# Molecular Recognition of a Family 32 Glycosyltransferase by a Nanobody

The target was a glycosyltransferase family 32 protein from Morganellaceae, possibly a single domain of it.

Target sequence: MLQMNCFRDYLMHVIPKKIHYVWVGNKPKPQFVMDYIATWKKHLPDYEIIEWDNKKFEIINNKYAKEAFDNEQWAFVSDYIRLYALYHEGGIYLDTDVEITNSFDRFLNLEFF

Starting nanobody (VHH) sequence: QVQLQESGGGSVQAGGSLRLSCVASGSISNIWLLDWYRQAPGKQRELVAGITSNGRTNYGDFVKGRFTISRDNAKNTVYLQMDSLKPEDTAVYYCAAVRRGSAGGGPDYWGHGTQVTVSS

Folding the sequences together gives this model.
């Protein structure tokens, strides 16, 4: 329970208050994904939530990532965007299957990929 | 490294029911979402239903309560119960899986598909 607050304080002093996530392609977000993102806003209200969508991905302009995108290799596209975002902007990256709750297991998965 | 094997397709008359099954195997610990898609002749592939590892569900608008997705985590199997079938439900139905971290674009793995044919 209390361990998250200590971990959060550490992140705020070392890492920018940005949460990156990826949603590329043409599929709308299912309601459960929107619900998960809402838990991030609720429990980390001081973080900027940054969506990497098709337009943001096109600005990266990387041939390798573009080929993966065109071939619908979504895991590889997401992996590339994650590394790019963290390298160039810092912050944390959350997969859209992450629900932020009182469970410490969810935060142990923040670095998981 | 994920294999998806569908079963349960076939022919039924309108108003009938079918239950599709999909067994997932391989490196499945990395899978967070299992979907059913369908593709009718001359149409784009479309989402029918999806279910997360903890049981949250999502349905395409055309389903209107006629289909129910469920899963048995012990058997790594996802089911699609299709009731009140209509001729427009005739399609190849695909099981599909989304890897953790893949977010947004659609499934990373696809099954071979199983034919569903609904006669009027």
């Amino acid at each position: 329970m209390l361990q998250m607050n200590c971990f959060r304080d550490y992140l705020m002093h070392v890492i920018p208050k940005k949460i990156h996530y990826v949603w590329v392609g043409n599929k709308p977000k299912p309601q459960f994904v929107m619900d998960y993102i809402a838990t991030w806003k609720k429990h980390l209200p001081d973080y900027e939530i940054i969506e990497w969508d098709n337009k943001k991905f096109e600005i990266i302009n990387n041939k390798y990532a573009k080929e993966a995108f065109d071939n619908e290799q979504w895991a590889f596209v997401s992996d590339y965007i994650r590394l790019y975002a963290l390298y160039h902007e810092g912050g944390i990256y959350l997969d859209t299957d992450v629900e932020i709750t009182n469970s410490f297991d969810r935060f142990l998965n923040l670095e998981f990929f | 490294q994920v294999q998806l094997q569908e079963s349960g397709g076939g022919s039924v008359q309108a108003g009938g029911s079918l239950r599709l099954s999909c067994v997932a195997s391989g490196s499945i610990s990395n899978i967070w979402l299992l979907d059913w898609y369908r593709q009718a002749p001359g149409k784009q592939r479309e989402l029918v239903a999806g279910i997360t590892s903890n049981g949250r569900t999502n349905y395409g608008d055309f389903v209107k309560g006629r289909f129910t997705i469920s899963r048995d985590n012990a058997k790594n199997t996802v089911y699609l119960q299709m009731d009140s079938l209509k001729p427009e439900d005739t399609a190849v139905y695909y099981c599909a899986a989304v890897r953790r971290g893949s977010a947004g674009g659609g499934p990373d793995y696809w099954g071979h598909g199983t034919q569903v044919t609904v006669s009027s």

Residues were numbered sequentially along each chain, not by an antibody scheme.

## The site

The nanobody's three binding loops (CDR1 to CDR3) faced a mixed surface. One part was greasy and aromatic, built from target Pro30, Phe32 and Tyr36, with Trp23 and Trp74 further along. Another was acidic, with target Asp35, Asp95, Asp97 and Glu99. Target Lys27 supplied positive charge, and the strand and loop from Val22 to Lys27 offered backbone for hydrogen bonding.

In the starting model, binder Trp32, Leu33, Thr52, Arg56 and Asn58 gathered around target Phe32, while CDR3 ran along Val24, Ala75, Ser78 and Asp97. All structures and binding effects described here were computed, and none was measured in an experiment.

Each candidate below was compared with the parent sequence, the best design up to that point.

## W32R and G105Y

Binder Trp32, in CDR1, packed against target Phe32 and Asp97. Gly105, in CDR3, paired backbone to backbone with target Val24. The candidate carrying both mutations had a strongly negative predicted effect, and the parent sequence was kept. Neither new side chain could be placed reliably. Arginine lacks tryptophan's aromatic surface and tyrosine is much bulkier than glycine, so either may have contributed.

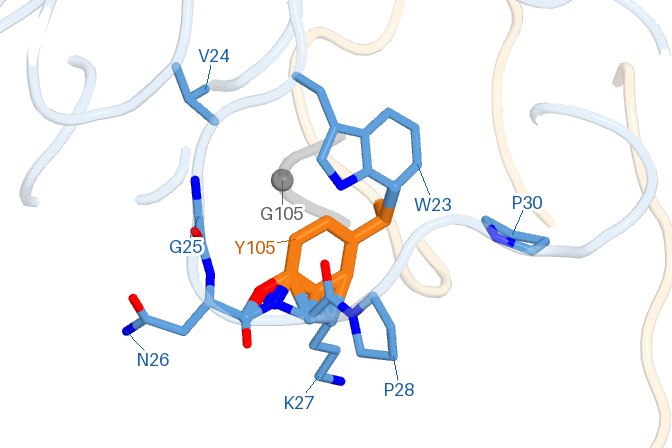
Close-up of G105Y, old side chain gray, new one orange and target residues blue, including Trp23, Val24 and Lys27. Dashes in these pictures mark polar contacts in a single prediction; the text counts only contacts that most of the models share.

## N58D and R100P

Asn58, in CDR2, packed on target Pro30 and Phe32, while Arg100, in CDR3, formed a salt bridge with target Asp97. Predicted binding was essentially unchanged, and the parent sequence stayed. Asp58 made only marginal contact with the same two residues, and Pro100 rested against target Asp95 and Asp97 without the ion pair. Gly104 gained backbone pairing with target Asn26 and Lys27, but Leu33 lost its packing on Phe32 and Asp108 its hydrogen bond to the backbone of Ala75. These gains and losses may have offset one another.

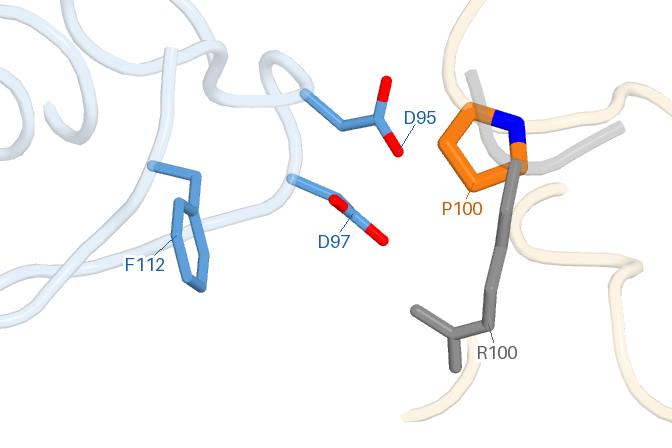
Close-up of R100P with target Asp95, Asp97 and Phe112.

## G105D

This mutation tested Gly105 alone, at its backbone pairing with target Val24. It was computed to be unfavorable, and the parent sequence stood. The model gave aspartate no dependable position. A charged side chain probably suited this close backbone contact poorly.

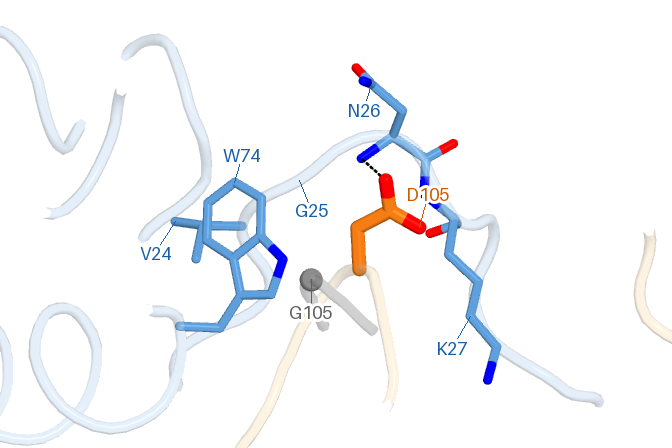
Close-up of G105D with target Val24, Lys27 and Trp74.

## G101Y

Gly101, in CDR3, made a backbone hydrogen bond to target Ser78. With tyrosine there, predicted binding was far weaker, so the mutation was dropped. The new residue had no trustworthy placement. Its bulk was the likeliest problem, since glycine has no side chain to accommodate.

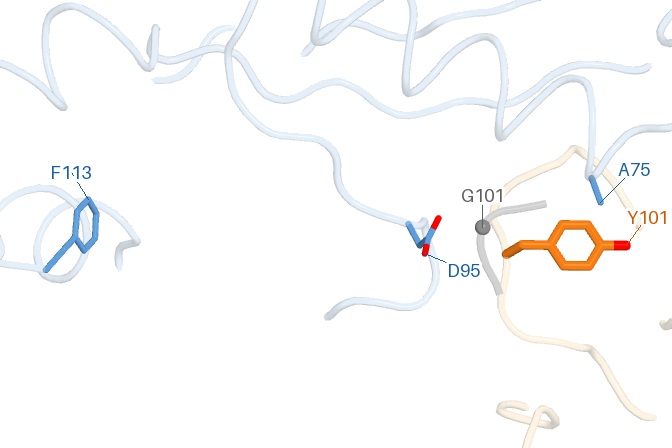
Close-up of G101Y with target Ala75, Asp95 and Phe113.

## L33M

Leu33, in CDR1, packed on target Phe32. The predicted effect of methionine was neutral, and the parent sequence was retained. Met33 kept the Phe32 contact, and binder Asp35 gained a salt bridge with target Lys27. One flexible, greasy side chain had probably substituted for another.

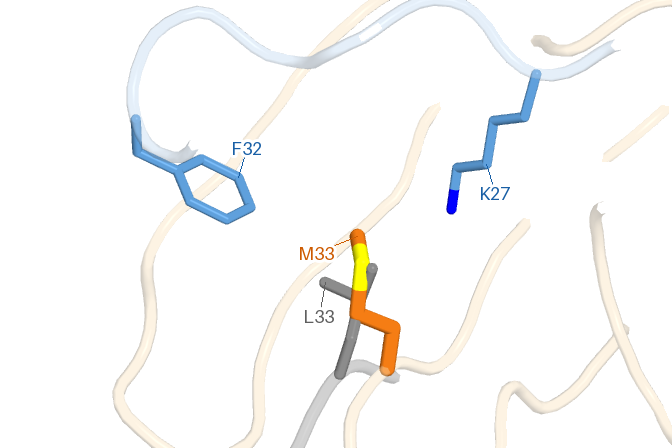
Close-up of L33M with target Lys27 and Phe32.

## W32M and A103K

Trp32 still packed on target Phe32 and Asp97; Ala103, in CDR3, lay at the edge of contact with target Val22, Val24 and Ser78. Together the mutations were computed to be highly unfavorable, and neither was carried forward. Both new residues were poorly defined in the model. Methionine is greasy but not aromatic, which may have mattered, although the long, charged lysine could equally have been at fault.

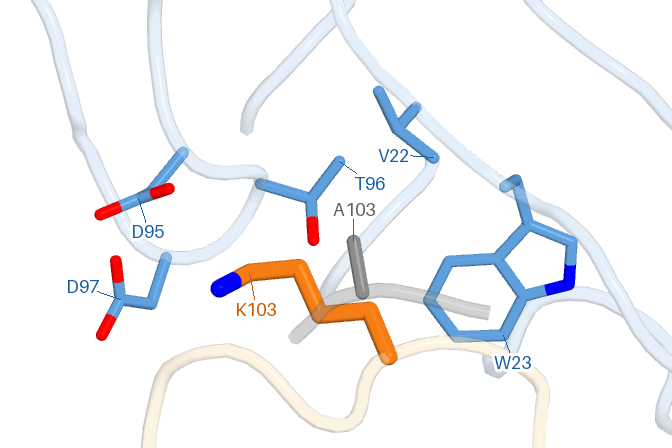
Close-up of A103K with target Val22, Trp23, Asp95 and Asp97.

## N54D and N58D

Both positions sat in CDR2. Asn54 grazed target Tyr36, and Asn58 packed on target Pro30 and Phe32. The predicted effect was positive, and this candidate became the parent sequence. Asp54 still only grazed Tyr36, and Asp58 kept Pro30 but lost Phe32. Elsewhere, Trp32 reached target Val33 and binder Asp35 bridged to target Lys27, while Arg99 lost its salt bridge with target Asp79. The contacts did not fully explain the gain: the Asp35 bridge had also appeared with L33M, without benefit.

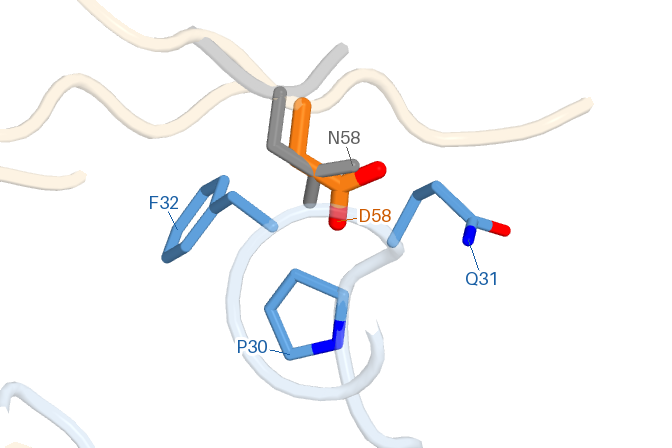
Close-up of N58D with target Pro30, Gln31 and Phe32.

## D35N and G106K

Binder Asp35, in CDR1, now held the salt bridge with target Lys27. Gly106, in CDR3, lightly touched target Trp74. Predicted binding was much weaker with both mutations, and the parent sequence remained. Neither replacement settled into a reliable position. Asparagine is uncharged and cannot form the ion pair, a plausible cause, but the effect of G106K was not separated.

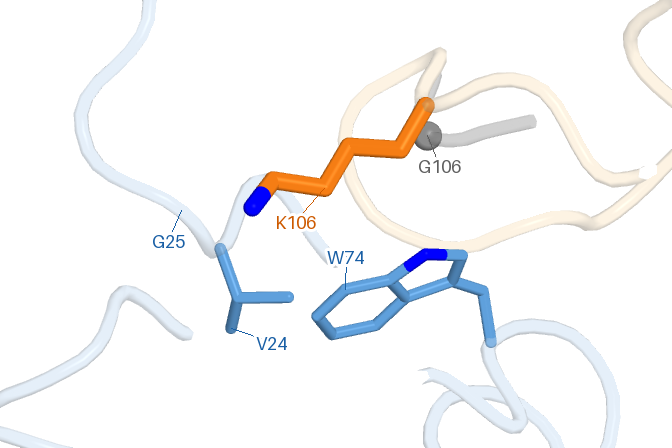
Close-up of G106K with target Val24, Gly25 and Trp74.

## R56K and G104F

Arg56, in CDR2, packed across target Phe32 and Tyr36. Gly104, in CDR3, skimmed target Val22, Trp23, Val24 and Lys27. The pair had a large negative predicted effect and was not kept. The model left both new side chains uncertain. Lysine preserved the positive charge, so phenylalanine's bulk in place of glycine was the more obvious suspect, though not an isolated one.

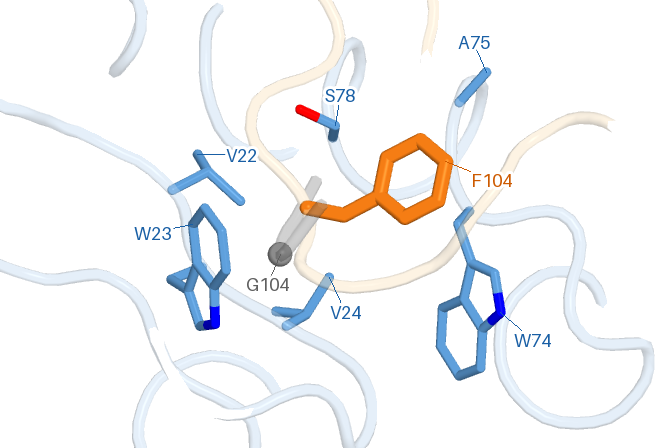
Close-up of G104F with target Val22, Trp23, Trp74 and Ser78.

## G106Q

Gly106 had only its slight contact with target Trp74. Glutamine here was computed to be favorable, and the candidate became the new parent sequence. The Gln106 side chain hydrogen-bonded to the backbone of target Val24 and packed on Trp74. Asp58 also gained a side-chain hydrogen bond to the backbone of target Gln31, while Ser102 lost its bond to the backbone of Ala75. A long, polar, uncharged side chain probably supplied contacts that glycine could not.

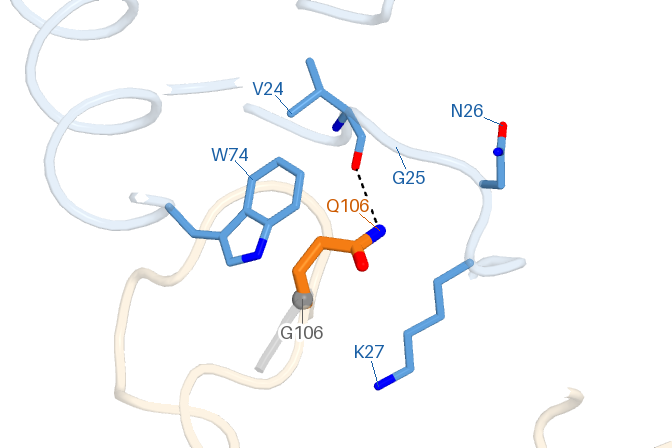
Close-up of G106Q with target Val24, Lys27 and Trp74.

## L33P and G101V

Leu33 packed on target Phe32, and Gly101 kept its backbone hydrogen bond to Ser78. Predicted binding fell sharply with the double mutation, which was set aside. Neither new residue was confidently positioned. Valine again put a side chain where glycine had none, consistent with the G101Y result, but the rigid proline may have shared the damage.

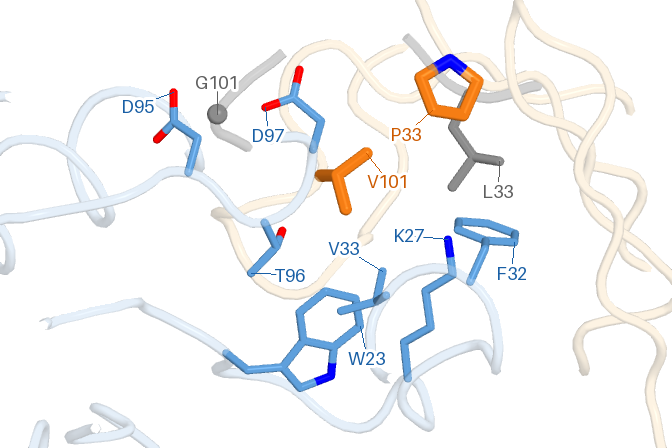
G101V and L33P laid onto the earlier design's pose, with target Phe32, Val33, Asp95 and Asp97.

## V98E

Val98, at the start of CDR3, came just within reach of target Lys27. The predicted effect of glutamate was negative, and the parent sequence was unchanged. Glu98 did form a salt bridge with Lys27, while Ala103 lost its packing on target Val77 and Ser78. Binder Asp35 already paired with that lysine in the parent, so a second acid may have added little; the contacts did not fully account for the decline.

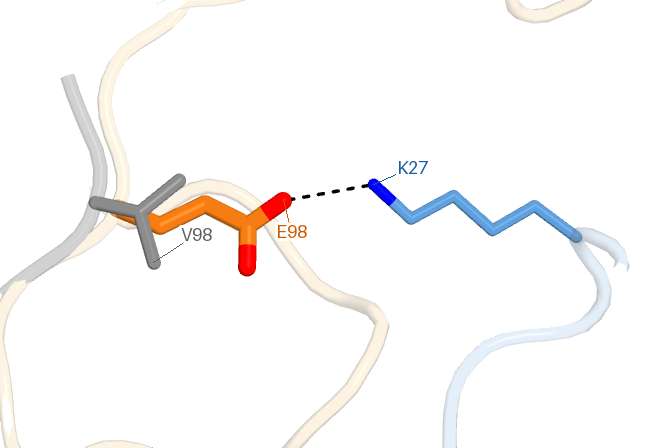
Close-up of V98E with target Lys27.

## L33M and A103E

Leu33 packed on target Phe32, and Ala103 nestled against target Trp74, Val77 and Ser78. The combination was computed to be strongly unfavorable and was rejected. Met33 kept its contact. Glu103 packed on Val22 and Ser78 and hydrogen-bonded to Ser78 and Thr96, but lay close to the like-charged Asp95. Asp58 lost its hydrogen bond to Gln31 and its packing on Phe32. Because L33M had been neutral in an earlier parent, charge repulsion at Glu103 was the likelier cause.

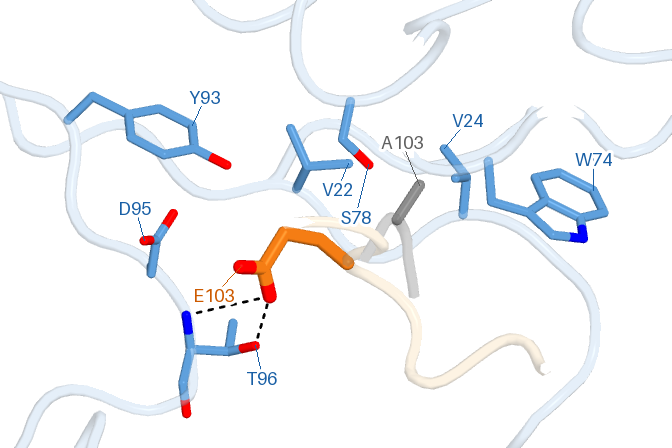
Close-up of A103E with target Trp74, Ser78, Asp95 and Thr96.

## D35P and R100Y

Two salt bridges were at stake: binder Asp35 with target Lys27, and binder Arg100 with target Asp97. Predicted binding was far weaker, and the parent sequence held. Neither replacement had a dependable pose. Proline and tyrosine are both uncharged, so the lost ion pairs offered a plausible reason, without showing which mattered more.

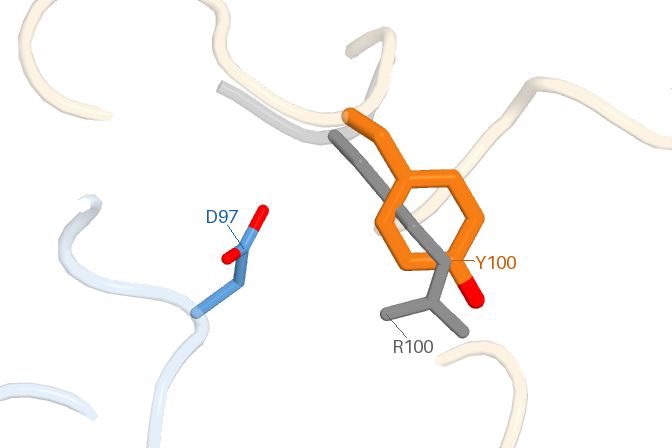
Close-up of R100Y with target Asp97.

## D58P and G104S

Asp58 packed on target Pro30 and Phe32 and hydrogen-bonded through its side chain to the backbone of Gln31. Gly104 brushed target Val22, Trp23, Val24 and Lys27. The predicted effect was severely negative, and the parent sequence was kept. Both new residues were ill-defined. Proline cannot replace aspartate's side-chain hydrogen bond, a possible cause, though G104S was not tested separately.

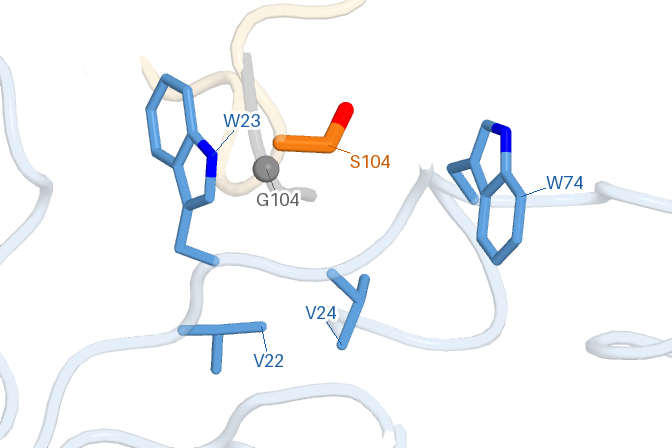
Close-up of G104S, made alongside D58P, with target Val22, Trp23, Val24 and Trp74.

## G104S and D108A

Gly104 had the same light contacts, and Asp108, late in CDR3, marginally touched target Trp74 and Ala75. This candidate was predicted to bind more strongly and became the parent sequence. Ser104 packed on Trp23, and its side chain hydrogen-bonded to the backbone of Val24; Ala108 had no steady target contact. Trp32 gained Tyr36, Leu47 gained Lys27, and Gly101's backbone hydrogen bond moved from Ser78 to Asp97. Ala103 lost Val77 and Ser78. Serine's small polar side chain may have helped, but D108A was not isolated from it.

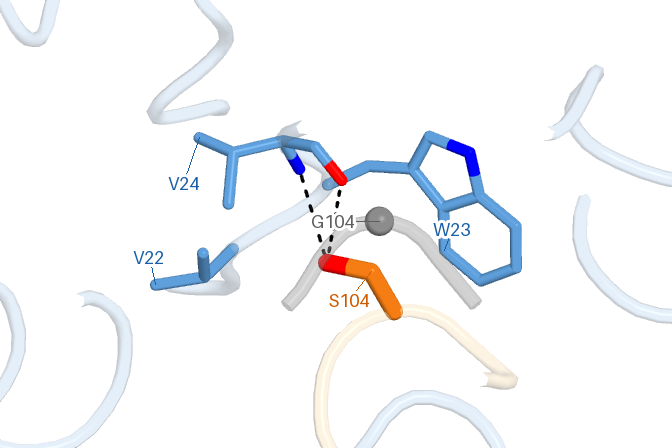
Close-up of G104S, made alongside D108A, with target Val22, Trp23 and Val24.

## The overall best design

The last candidate was the best overall, with predicted binding far stronger than that of the starting sequence. It carried N54D, N58D, G104S, G106Q and D108A, and its modelled interface was held with moderate confidence.

Final sequence: QVQLQESGGGSVQAGGSLRLSCVASGSISNIWLLDWYRQAPGKQRELVAGITSDGRTDYGDFVKGRFTISRDNAKNTVYLQMDSLKPEDTAVYYCAAVRRGSASGQPAYWGHGTQVTVSS

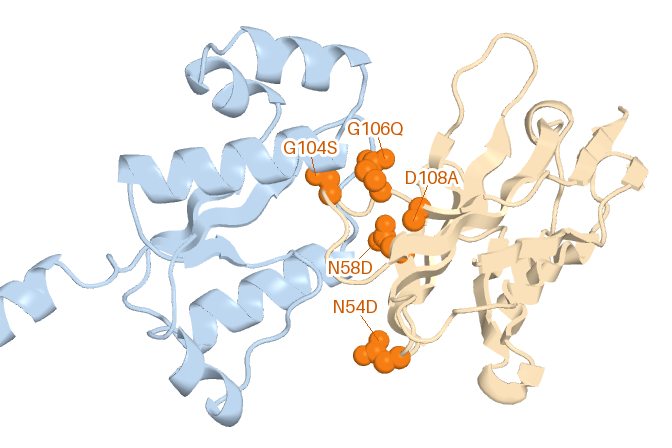
The whole final complex, target pale blue and binder pale orange, with the side chains that differ from the start as orange spheres.

## What this target wants from a binder

The predictions favor an aromatic anchor at binder position 32, where tryptophan covers target Phe32 and its neighbors, and a flexible, greasy residue at 33, where leucine and methionine scored alike. Arg56 spans Phe32 and Tyr36 and pairs with Glu99. The replacements at 32 and 56 were tested only alongside other mutations, so those preferences are provisional.

Charge should be matched locally. Asp35 suits target Lys27, and Arg100 suits Asp97, although R100P within a pair was neutral. Asp58 can reach the Gln31 backbone, but its benefit arrived together with N54D. Adding an acid at 98 is disfavored, even though it pairs with Lys27.

In CDR3, the predictions favor glycine at 101 and 105, small alanine at 103, and glutamine at 106. Serine at 104 looks promising, with its credit shared with D108A. What to avoid is bulk at 101, aspartate at 105, and, more tentatively, charge at 103, phenylalanine at 104 and lysine at 106.